# Fitting a minibinder to a PIN domain

An arginine stands beside a pair of phenylalanines on a helix of the target, a PIN domain-containing protein. A 71-residue minibinder covers this spot and reaches across neighboring loops to a tryptophan-bearing helix. All structures here, and all gains, losses and ties, are computational estimates rather than measurements.

Target sequence: MFLDTNIVNLLVKRAPHIFEQEPLPESLDTTSAWDTEALMHVFQIGTRAHWDLVVSAKTIDEISRTRNASVREDLLDYAFEVVDTQSEDSAFAADFGRRLADAPLVASLPDRADRELLGNAIGLGCDVFCTSDRSTIINKRGQLPQLPLRILTPVEWWAHVKPWGGLWC

Starting binder: SKERKKEAVEKFGEYAKEYIKRLESFIIEVFKETDDSEEEEKEAKEFVKKQIRKRGKRIKSAEEAVEESGD

The predicted pose of the binder on its target:
């Protein structure tokens, strides 16, 4: 299962809530609160089911551009501890991401970086691409052809895996 | 119940089969449009075979989890 960069950011920013049971800020908007709670549930099941949570080399490159050094180090630490990246598969996935980024098949996603990350996820064998980017990804997904993976918000991702959650609890 | 868990495993297996079908078809289409070298086609086929084996292991793990659960 592939995590878009904004999900990695959410995991780091909300780690106290997700992993330490601290309360969410009251000022947090409803959508972000729901996504954060959904990620908590997915990670509770995923730990027991040994699901592969992955990012790509492009995801690491995007995180490396974070200006605040302390935040950057935290993001990288969580990316390596929470998600599984395999070096053998990264060359194929990187190539497939570049192929897909310029392919007419996915031109309906306006951001080339998003198309490349989508191709990385497919080339890593992911069946889910999780993102909280509603404006440029989620709201556009209906214009894409039939893809091998599902593009889901964290809330939708929890709903997708919840029927199977009892298998490993 | 064990019956609900068995039904969930069957749906999980169906989901995995549909995923593999879509993956193979999609990867072939992309390589056909961007590059048709024999070496890259071979890499694409090996990738799909790896995904089939990986999904097979996950289905087996789910089946074992159901059998280990109490009646």
């Amino acid at each position: 299962m592939f995590l878009d960069t904004n999900i990695v950011n959410l995991l780091v920013k909300r780690a106290p809530h997700i992993f330490e049971q601290e309360p969410l800020p009251e000022s947090l908007d409803t959508t972000s609160a729901w996504d954060t709670e959904a990620l908590m549930h997915v990670f509770q099941i995923g730990t027991r089911a040994h699901w592969d949570l992955v990012v790509s080399a492009k995801t690491i490159d995007e995180i490396s551009r974070t200006r605040n050094a302390s935040v950057r180090e935290d993001l990288l630490d969580y990316a390596f501890e929470v998600v599984d990246t395999q070096s053998e598969d990264s060359a194929f996935a990187a190539d497939f991401g570049r192929r897909l980024a310029d392919a007419p098949l996915v031109a309906s996603l306006p951001d080339r970086a998003d198309r490349e990350l989508l191709g990385n996820a497919i080339g890593l064998g992911c069946d889910v691409f999780c993102t909280s980017d509603r404006s440029t990804i989620i709201n556009k997904r209906g214009q894409l052809p039939q893809l091998p993976l599902r593009i889901l918000t964290p809330v939708e991702w929890w709903a997708h895996v919840k029927p199977w959650g009892g298998l490993w609890c | 119940s064990k019956e609900r868990k068995k039904e969930a495993v069957e749906k999980f297996g169906e989901y995995a089969k549909e995923y593999i079908k879509r993956l193979e078809s999609f990867i072939i289409e992309v390589f056909k449009e961007t590059d048709d070298s024999e070496e890259e086609e071979k890499e694409a086929k090996e990738f799909v075979k790896k995904q089939i084996r990986k999904r097979g292991k996950r289905i087996k793990s789910a089946e074992e989890a159901v059998e280990e659960s109490g009646d």

Each mutant is built on the running best, initially the starting binder, and compared with it. Numbered residues belong to the binder unless identified as the target's.

## The central patch and its edges

Problem 1. In helix 1, L23 rests on target P148 and F31 on target F92, F96 and R99. Loop residue D35 forms a salt bridge with target R99. Is the L23F/F31L/D35N mutant predicted to bind less well than the running best?

Solution. Yes, much less well. The model cannot place it reliably, so its contacts are unknown. Added bulk at 23 and a lost ring at 31 may spoil the fit, but the substitutions cannot be separated.

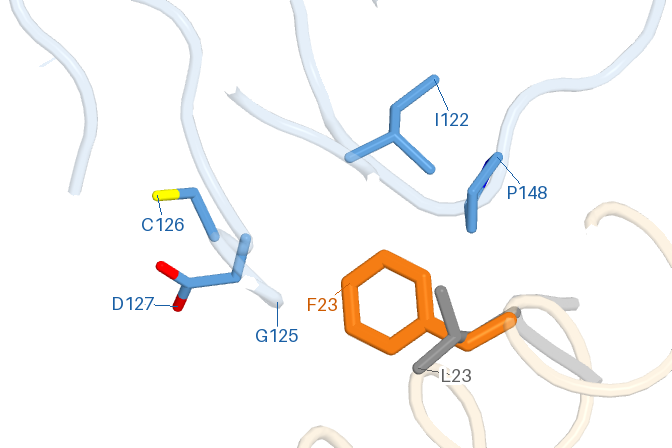
L23F near target G125, C126 and P148; in close-ups the old side chain is gray, the new one orange and target residues blue. Dashes in these pictures mark polar contacts in a single prediction; only those that persist from model to model count as bonds in the text.

Problem 2. K11 grazes target W164, R22 lies against target Q146 and P148, and A62 in helix 2 brushes target W168. Would dropping K11L/R22K/A62Y from the panel mean missing a better predicted binder?

Solution. No, predicted binding is about the same, and the running best stays. L11 skims target P163, while Y62 hydrogen-bonds to target W51 and meets target L167 and W168, without net benefit. K22 keeps arginine's partners, probably because it too is long and positive.

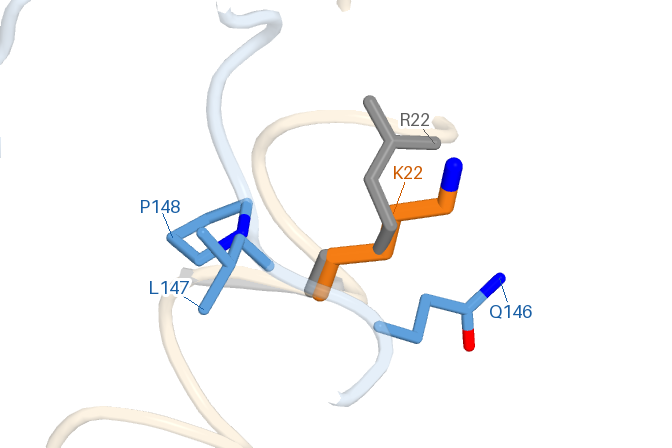
R22K beside target Q146, L147 and P148.

Problem 3. F47 in helix 2 covers target F92 and G123, and A62 just reaches target W168. Is the binder predicted to be worse than the running best after F47T/A62L?

Solution. Yes, far worse. L62 lies against target W168, but T47 loses target G123, and V9 and F12 leave target L167 and W164. Threonine is probably too small to replace the ring, though L62 may contribute.

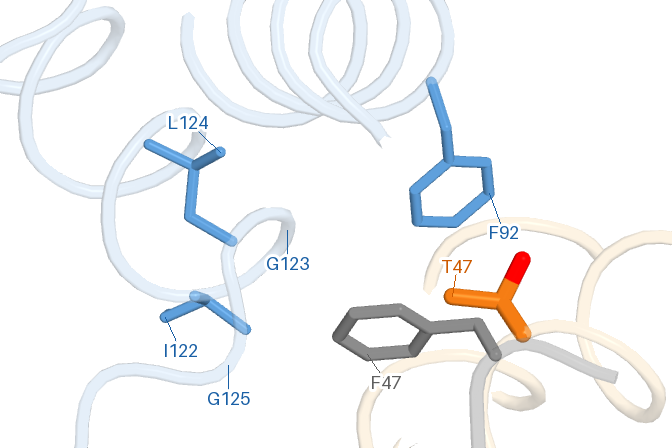
F47T near target F92 and G123.

Problem 4. In helix 2, K54 has no lasting target partner and V66 only brushes target L167. Does K54A/V66W bind less well than the running best in the prediction?

Solution. Yes, by a wide margin. Neither new side chain holds a steady contact, and R58 loses its salt bridge to target D52. These changes do little to explain so large a decline.

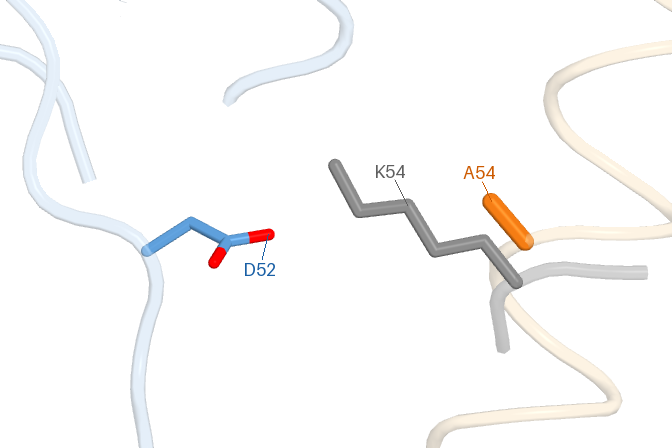
K54A with target D52.

Problem 5. R22 lies on target Q146 and P148, F47 on target F92 and G123, and Q51 on target G125. If R22E/F47L/Q51N is left out, is a better predicted binder missed?

Solution. No, predicted binding falls steeply, and no dependable arrangement emerges. Reversing a charge and shrinking side chains along the central patch could each do harm.

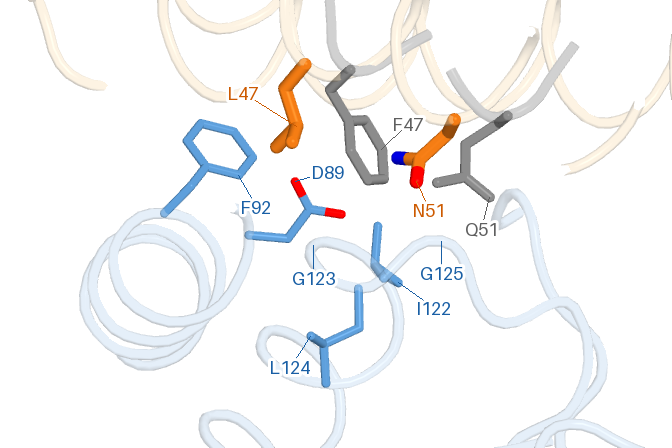
F47L and Q51N near target F92, G123 and G125.

## The tryptophan end and the neighboring loops

Problem 6. I27 in helix 1 rests on target F96, D35 pairs with target R99, and A65 in helix 2 grazes target L167. Does I27T/D35N/A65R make a worse predicted binder than the running best?

Solution. No, it is predicted to bind better, and all three substitutions carry forward. T27 only brushes target F96 and N35 has no steady partner, but R65 hydrogen-bonds to the backbone of target L167 and lies against target W168. Y15 adds a backbone hydrogen bond to target D127 and contact with target R150, while R22 reaches target L147. Arginine's reach and flat, charged tip plausibly suit the tryptophan end, though its share is not isolated. D35N alone now seems an unlikely cause of the first mutant's decline.

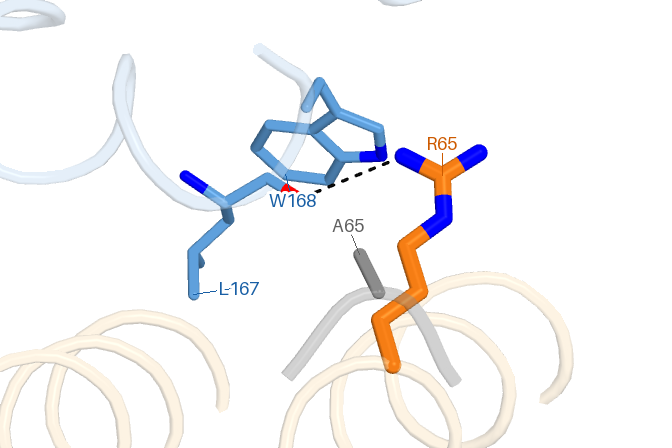
A65R beside target L167 and W168.

Problem 7. Y19 in helix 1 hydrogen-bonds to the backbone of target G125 and C126, and loop residue D36 pairs with target R99. Is Y19F/D36E expected to bind less well than the running best?

Solution. Yes, less well. F19 still lies on target C126, D127 and P148, but lacks the hydroxyl for those hydrogen bonds. That is a likely cost, although E36 also loses the salt bridge.

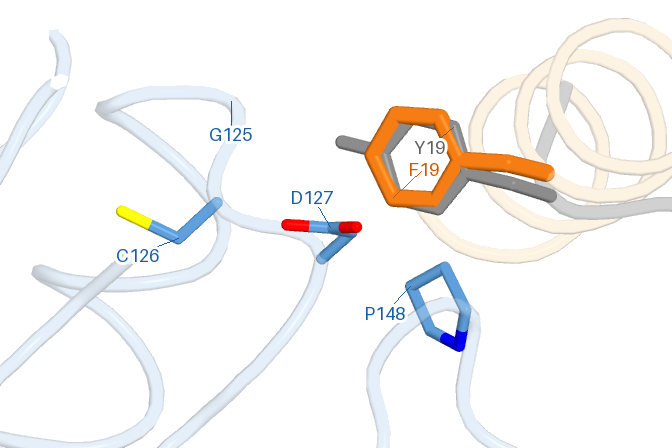
Y19F against target G125, C126, D127 and P148.

Problem 8. V30 touches target F96 and R99, F31 covers those and target F92, and R65 holds target L167 and W168. Would discarding V30K/F31G/R65D mean losing a better predicted binder?

Solution. No, predicted binding is far poorer, with no trustworthy placement. Lysine brings positive charge near target R99, glycine removes a ring and can loosen a helix, and aspartate lacks arginine's reach. Any of these might be responsible.

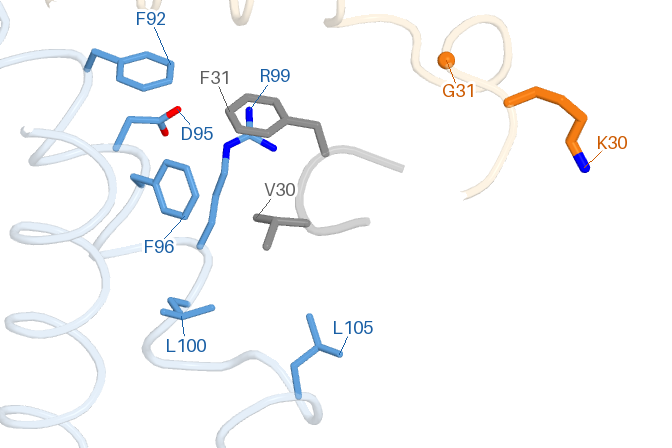
V30K and F31G near target F92, F96 and R99, with the mutant laid onto the earlier design's pose.

Problem 9. Y15 in helix 1 hydrogen-bonds to target D127 and H160 and touches target R150 and W164. E43 in helix 2 rests on target F92. After Y15L/E43A, is predicted binding worse than for the running best?

Solution. Yes, it is worse. A43 still meets target F92, whereas L15 has no lasting contact. Leucine offers neither ring nor hydroxyl to this partly polar surface, making it the likelier cause.

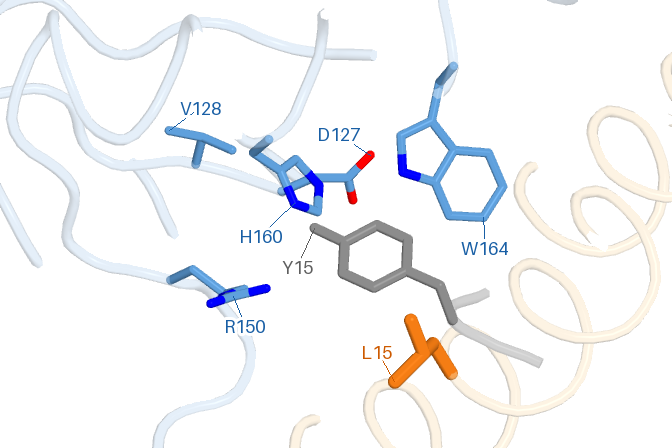
Y15L near target D127, R150, H160 and W164.

Problem 10. R22 spans target Q146, L147 and P148, while E33 in helix 1 skims target P104 and L105. Is R22N/E33W modelled to bind less well than the running best?

Solution. Yes, modelled binding declines. W33 settles on target P104 and L105, but N22 misses target L147, and Y19 no longer packs against target C126. Given the tolerated lysine, position 22 may need length or positive charge, though W33 is not cleared.

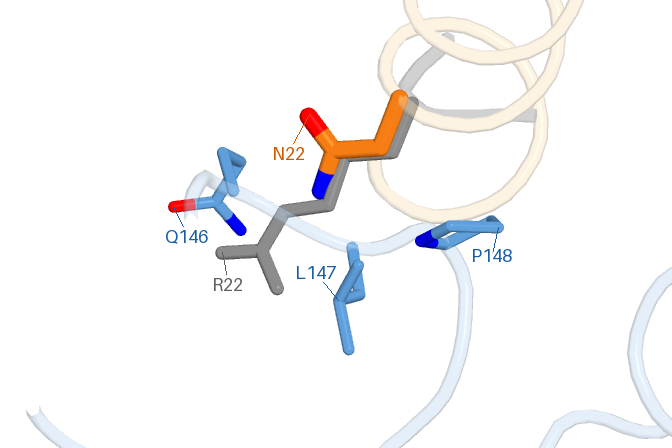
R22N beside target Q146, L147 and P148.

## The aromatic helix and the flanking contacts

Problem 11. In helix 1, V9 touches target L167, L23 target P148, and F31 target F92, F96 and R99. Would setting V9E/L23I/F31Y aside mean overlooking a better predicted binder?

Solution. No, predicted binding drops sharply. I23 keeps target P148, but E9 has no steady partner, Y31 loses target F92, and Y15 stops hydrogen-bonding to target D127. Added polarity at these hydrophobic contacts may shift the helix.

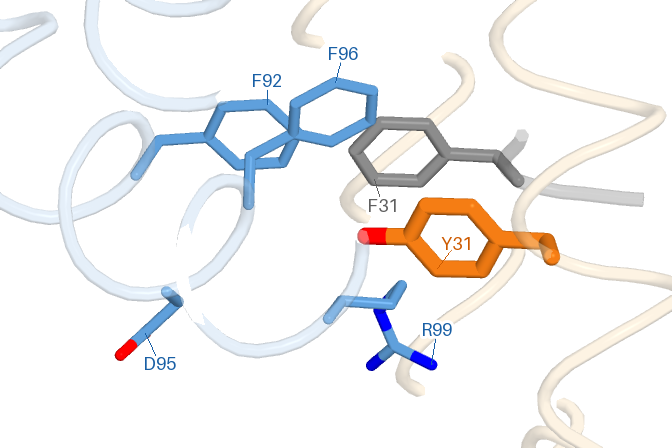
F31Y near target F92, F96 and R99.

Problem 12. D36 forms a salt bridge with target R99, and K50 in helix 2 pairs with target E88 and D89. Is the binder computed to be worse than the running best after D36A/K50R?

Solution. No, computed binding improves, and both substitutions carry forward. A36 only grazes target R99, and R50 pairs with target D89 alone. Meanwhile, T34 gains a backbone hydrogen bond to target R99, T27 meets target F96 and A44 meets target F92, although Y15 gives up its added contacts. The binder may sit more snugly on this helix, but neither substitution can take sole credit. The dispensable D36 bridge also points toward Y19F as the earlier cost in Y19F/D36E.

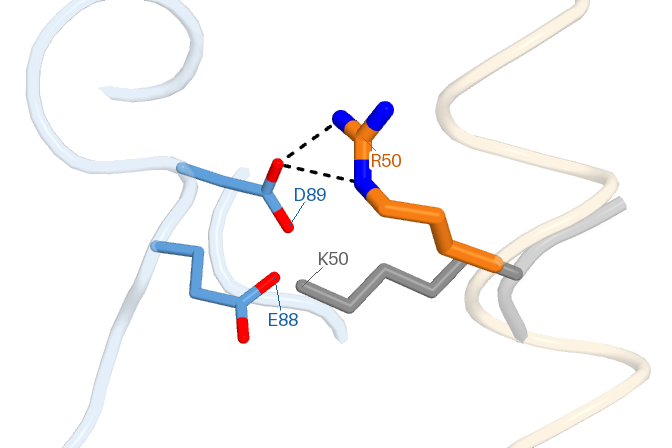
K50R beside target E88 and D89.

Problem 13. F12 in helix 1 now rests on target W168, and A36 brushes target R99. Is F12S/A36R predicted to bind less well than the running best?

Solution. Yes, much less well. S12 merely skims target W164, V9 leaves target L167, and Y15 leaves target D127. R36 lies against the like-charged target R99. Lost aromatic packing and repulsion probably outweigh a new salt bridge from R55 to target D127.

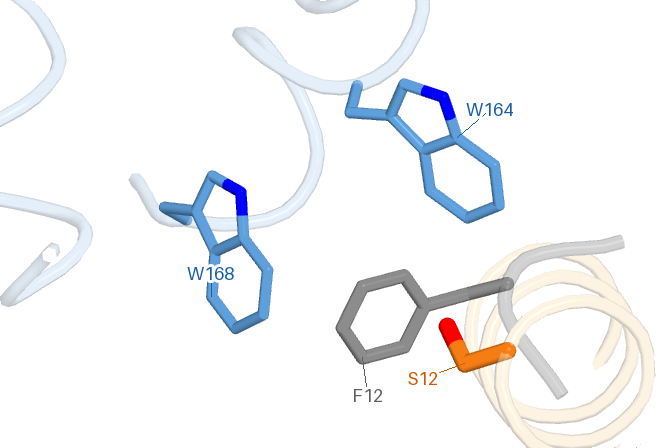
F12S near target W164 and W168.

Problem 14. K5 in helix 1 grazes target G166 and L167, R22 spans target Q146 to P148, and L23 rests on target P148. Would skipping K5Q/R22H/L23N forfeit a better predicted binder?

Solution. No, it is predicted to be far weaker. Q5 brushes target L167 and N23 keeps target P148, but H22 retains only target Q146. A8, V9 and F12 lose their hold on target L167 and W168. Shorter reach at 22 and polarity at 23 may unseat helix 1.

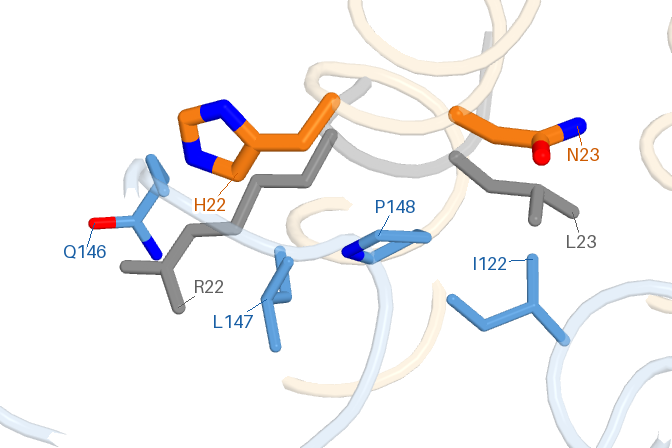
R22H and L23N beside target Q146, L147 and P148.

Problem 15. K11 grazes target W164, F47 covers target F92, G123 and G125, and R50 pairs with target D89. Does K11R/F47Y/R50H leave a worse predicted binder than the running best?

Solution. Yes, a far worse one, despite new contacts. R11 lies on target W164, Y47 hydrogen-bonds to the backbone of target I122 and G123, and H50 to target E88 and D89. However, the salt bridge at 50 disappears, as do Y15's hydrogen bonds and F12's contact with target W168. Accommodating the new hydroxyl may displace the binder.

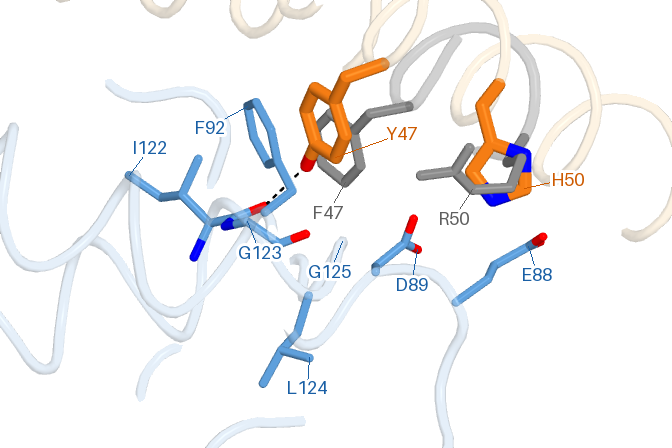
F47Y and R50H near target E88, D89, F92, I122 and G123.

Problem 16. F31 covers target F92, F96 and R99, and Q51 rests on target G125. Is F31W/Q51H expected to bind less well than the running best?

Solution. Yes, by a large margin. Both new residues keep those partners, and H51 adds a hydrogen bond to target D89. Yet Y19 loses target C126, and T34 its backbone hydrogen bond to target R99. The bulkier side chains may push their neighbors out of place.

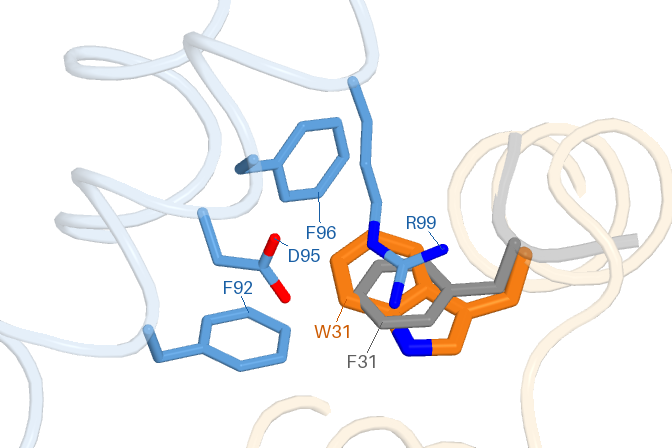
F31W against target F92, F96 and R99.

## The whole interface

The overall best carries I27T, D35N, D36A, K50R and A65R. It is predicted to bind far better than the starting binder, with a confidently modelled interface.

Final binder: SKERKKEAVEKFGEYAKEYIKRLESFTIEVFKETNASEEEEKEAKEFVKRQIRKRGKRIKSAEERVEESGD

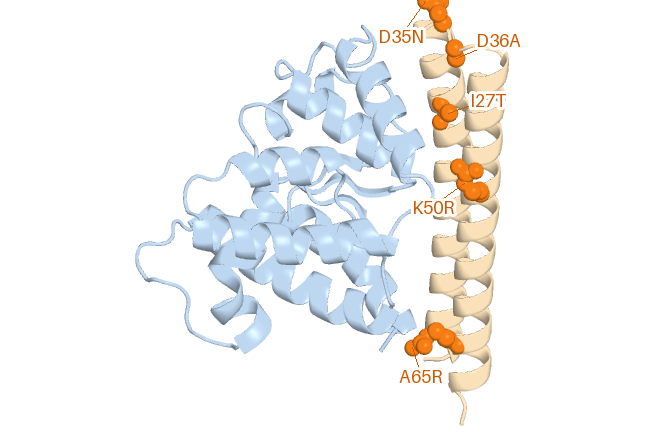
The final complex, with the target pale blue, the binder pale orange and side chains that differ from the start as orange spheres.

Because substitutions come in groups, preferences at single positions remain inferences. The predictions favor a hydrophobic center, with F31 and F47 against the target's F92/F96 patch and L23 on target P148. F26 and V30 also line this center. Every mutant replacing F31 or F47 fares far worse, whether the replacement is smaller or larger.

Beside that center, the predictions favor tyrosines at 15 and 19, whose hydroxyls reach target D127, H160 and the G125/C126 backbone. They also favor long, positive side chains at 22 along target Q146 to P148, at 50 facing target D89, and at 65 against target W168, where V9 and F12 supply nearby hydrophobic packing. Target R99 appears well served by T34 and E40, without acids at 35 and 36. Avoid positive charge beside that arginine, polar replacements at hydrophobic contacts, and added bulk or hydrogen bonds that cost the existing ones.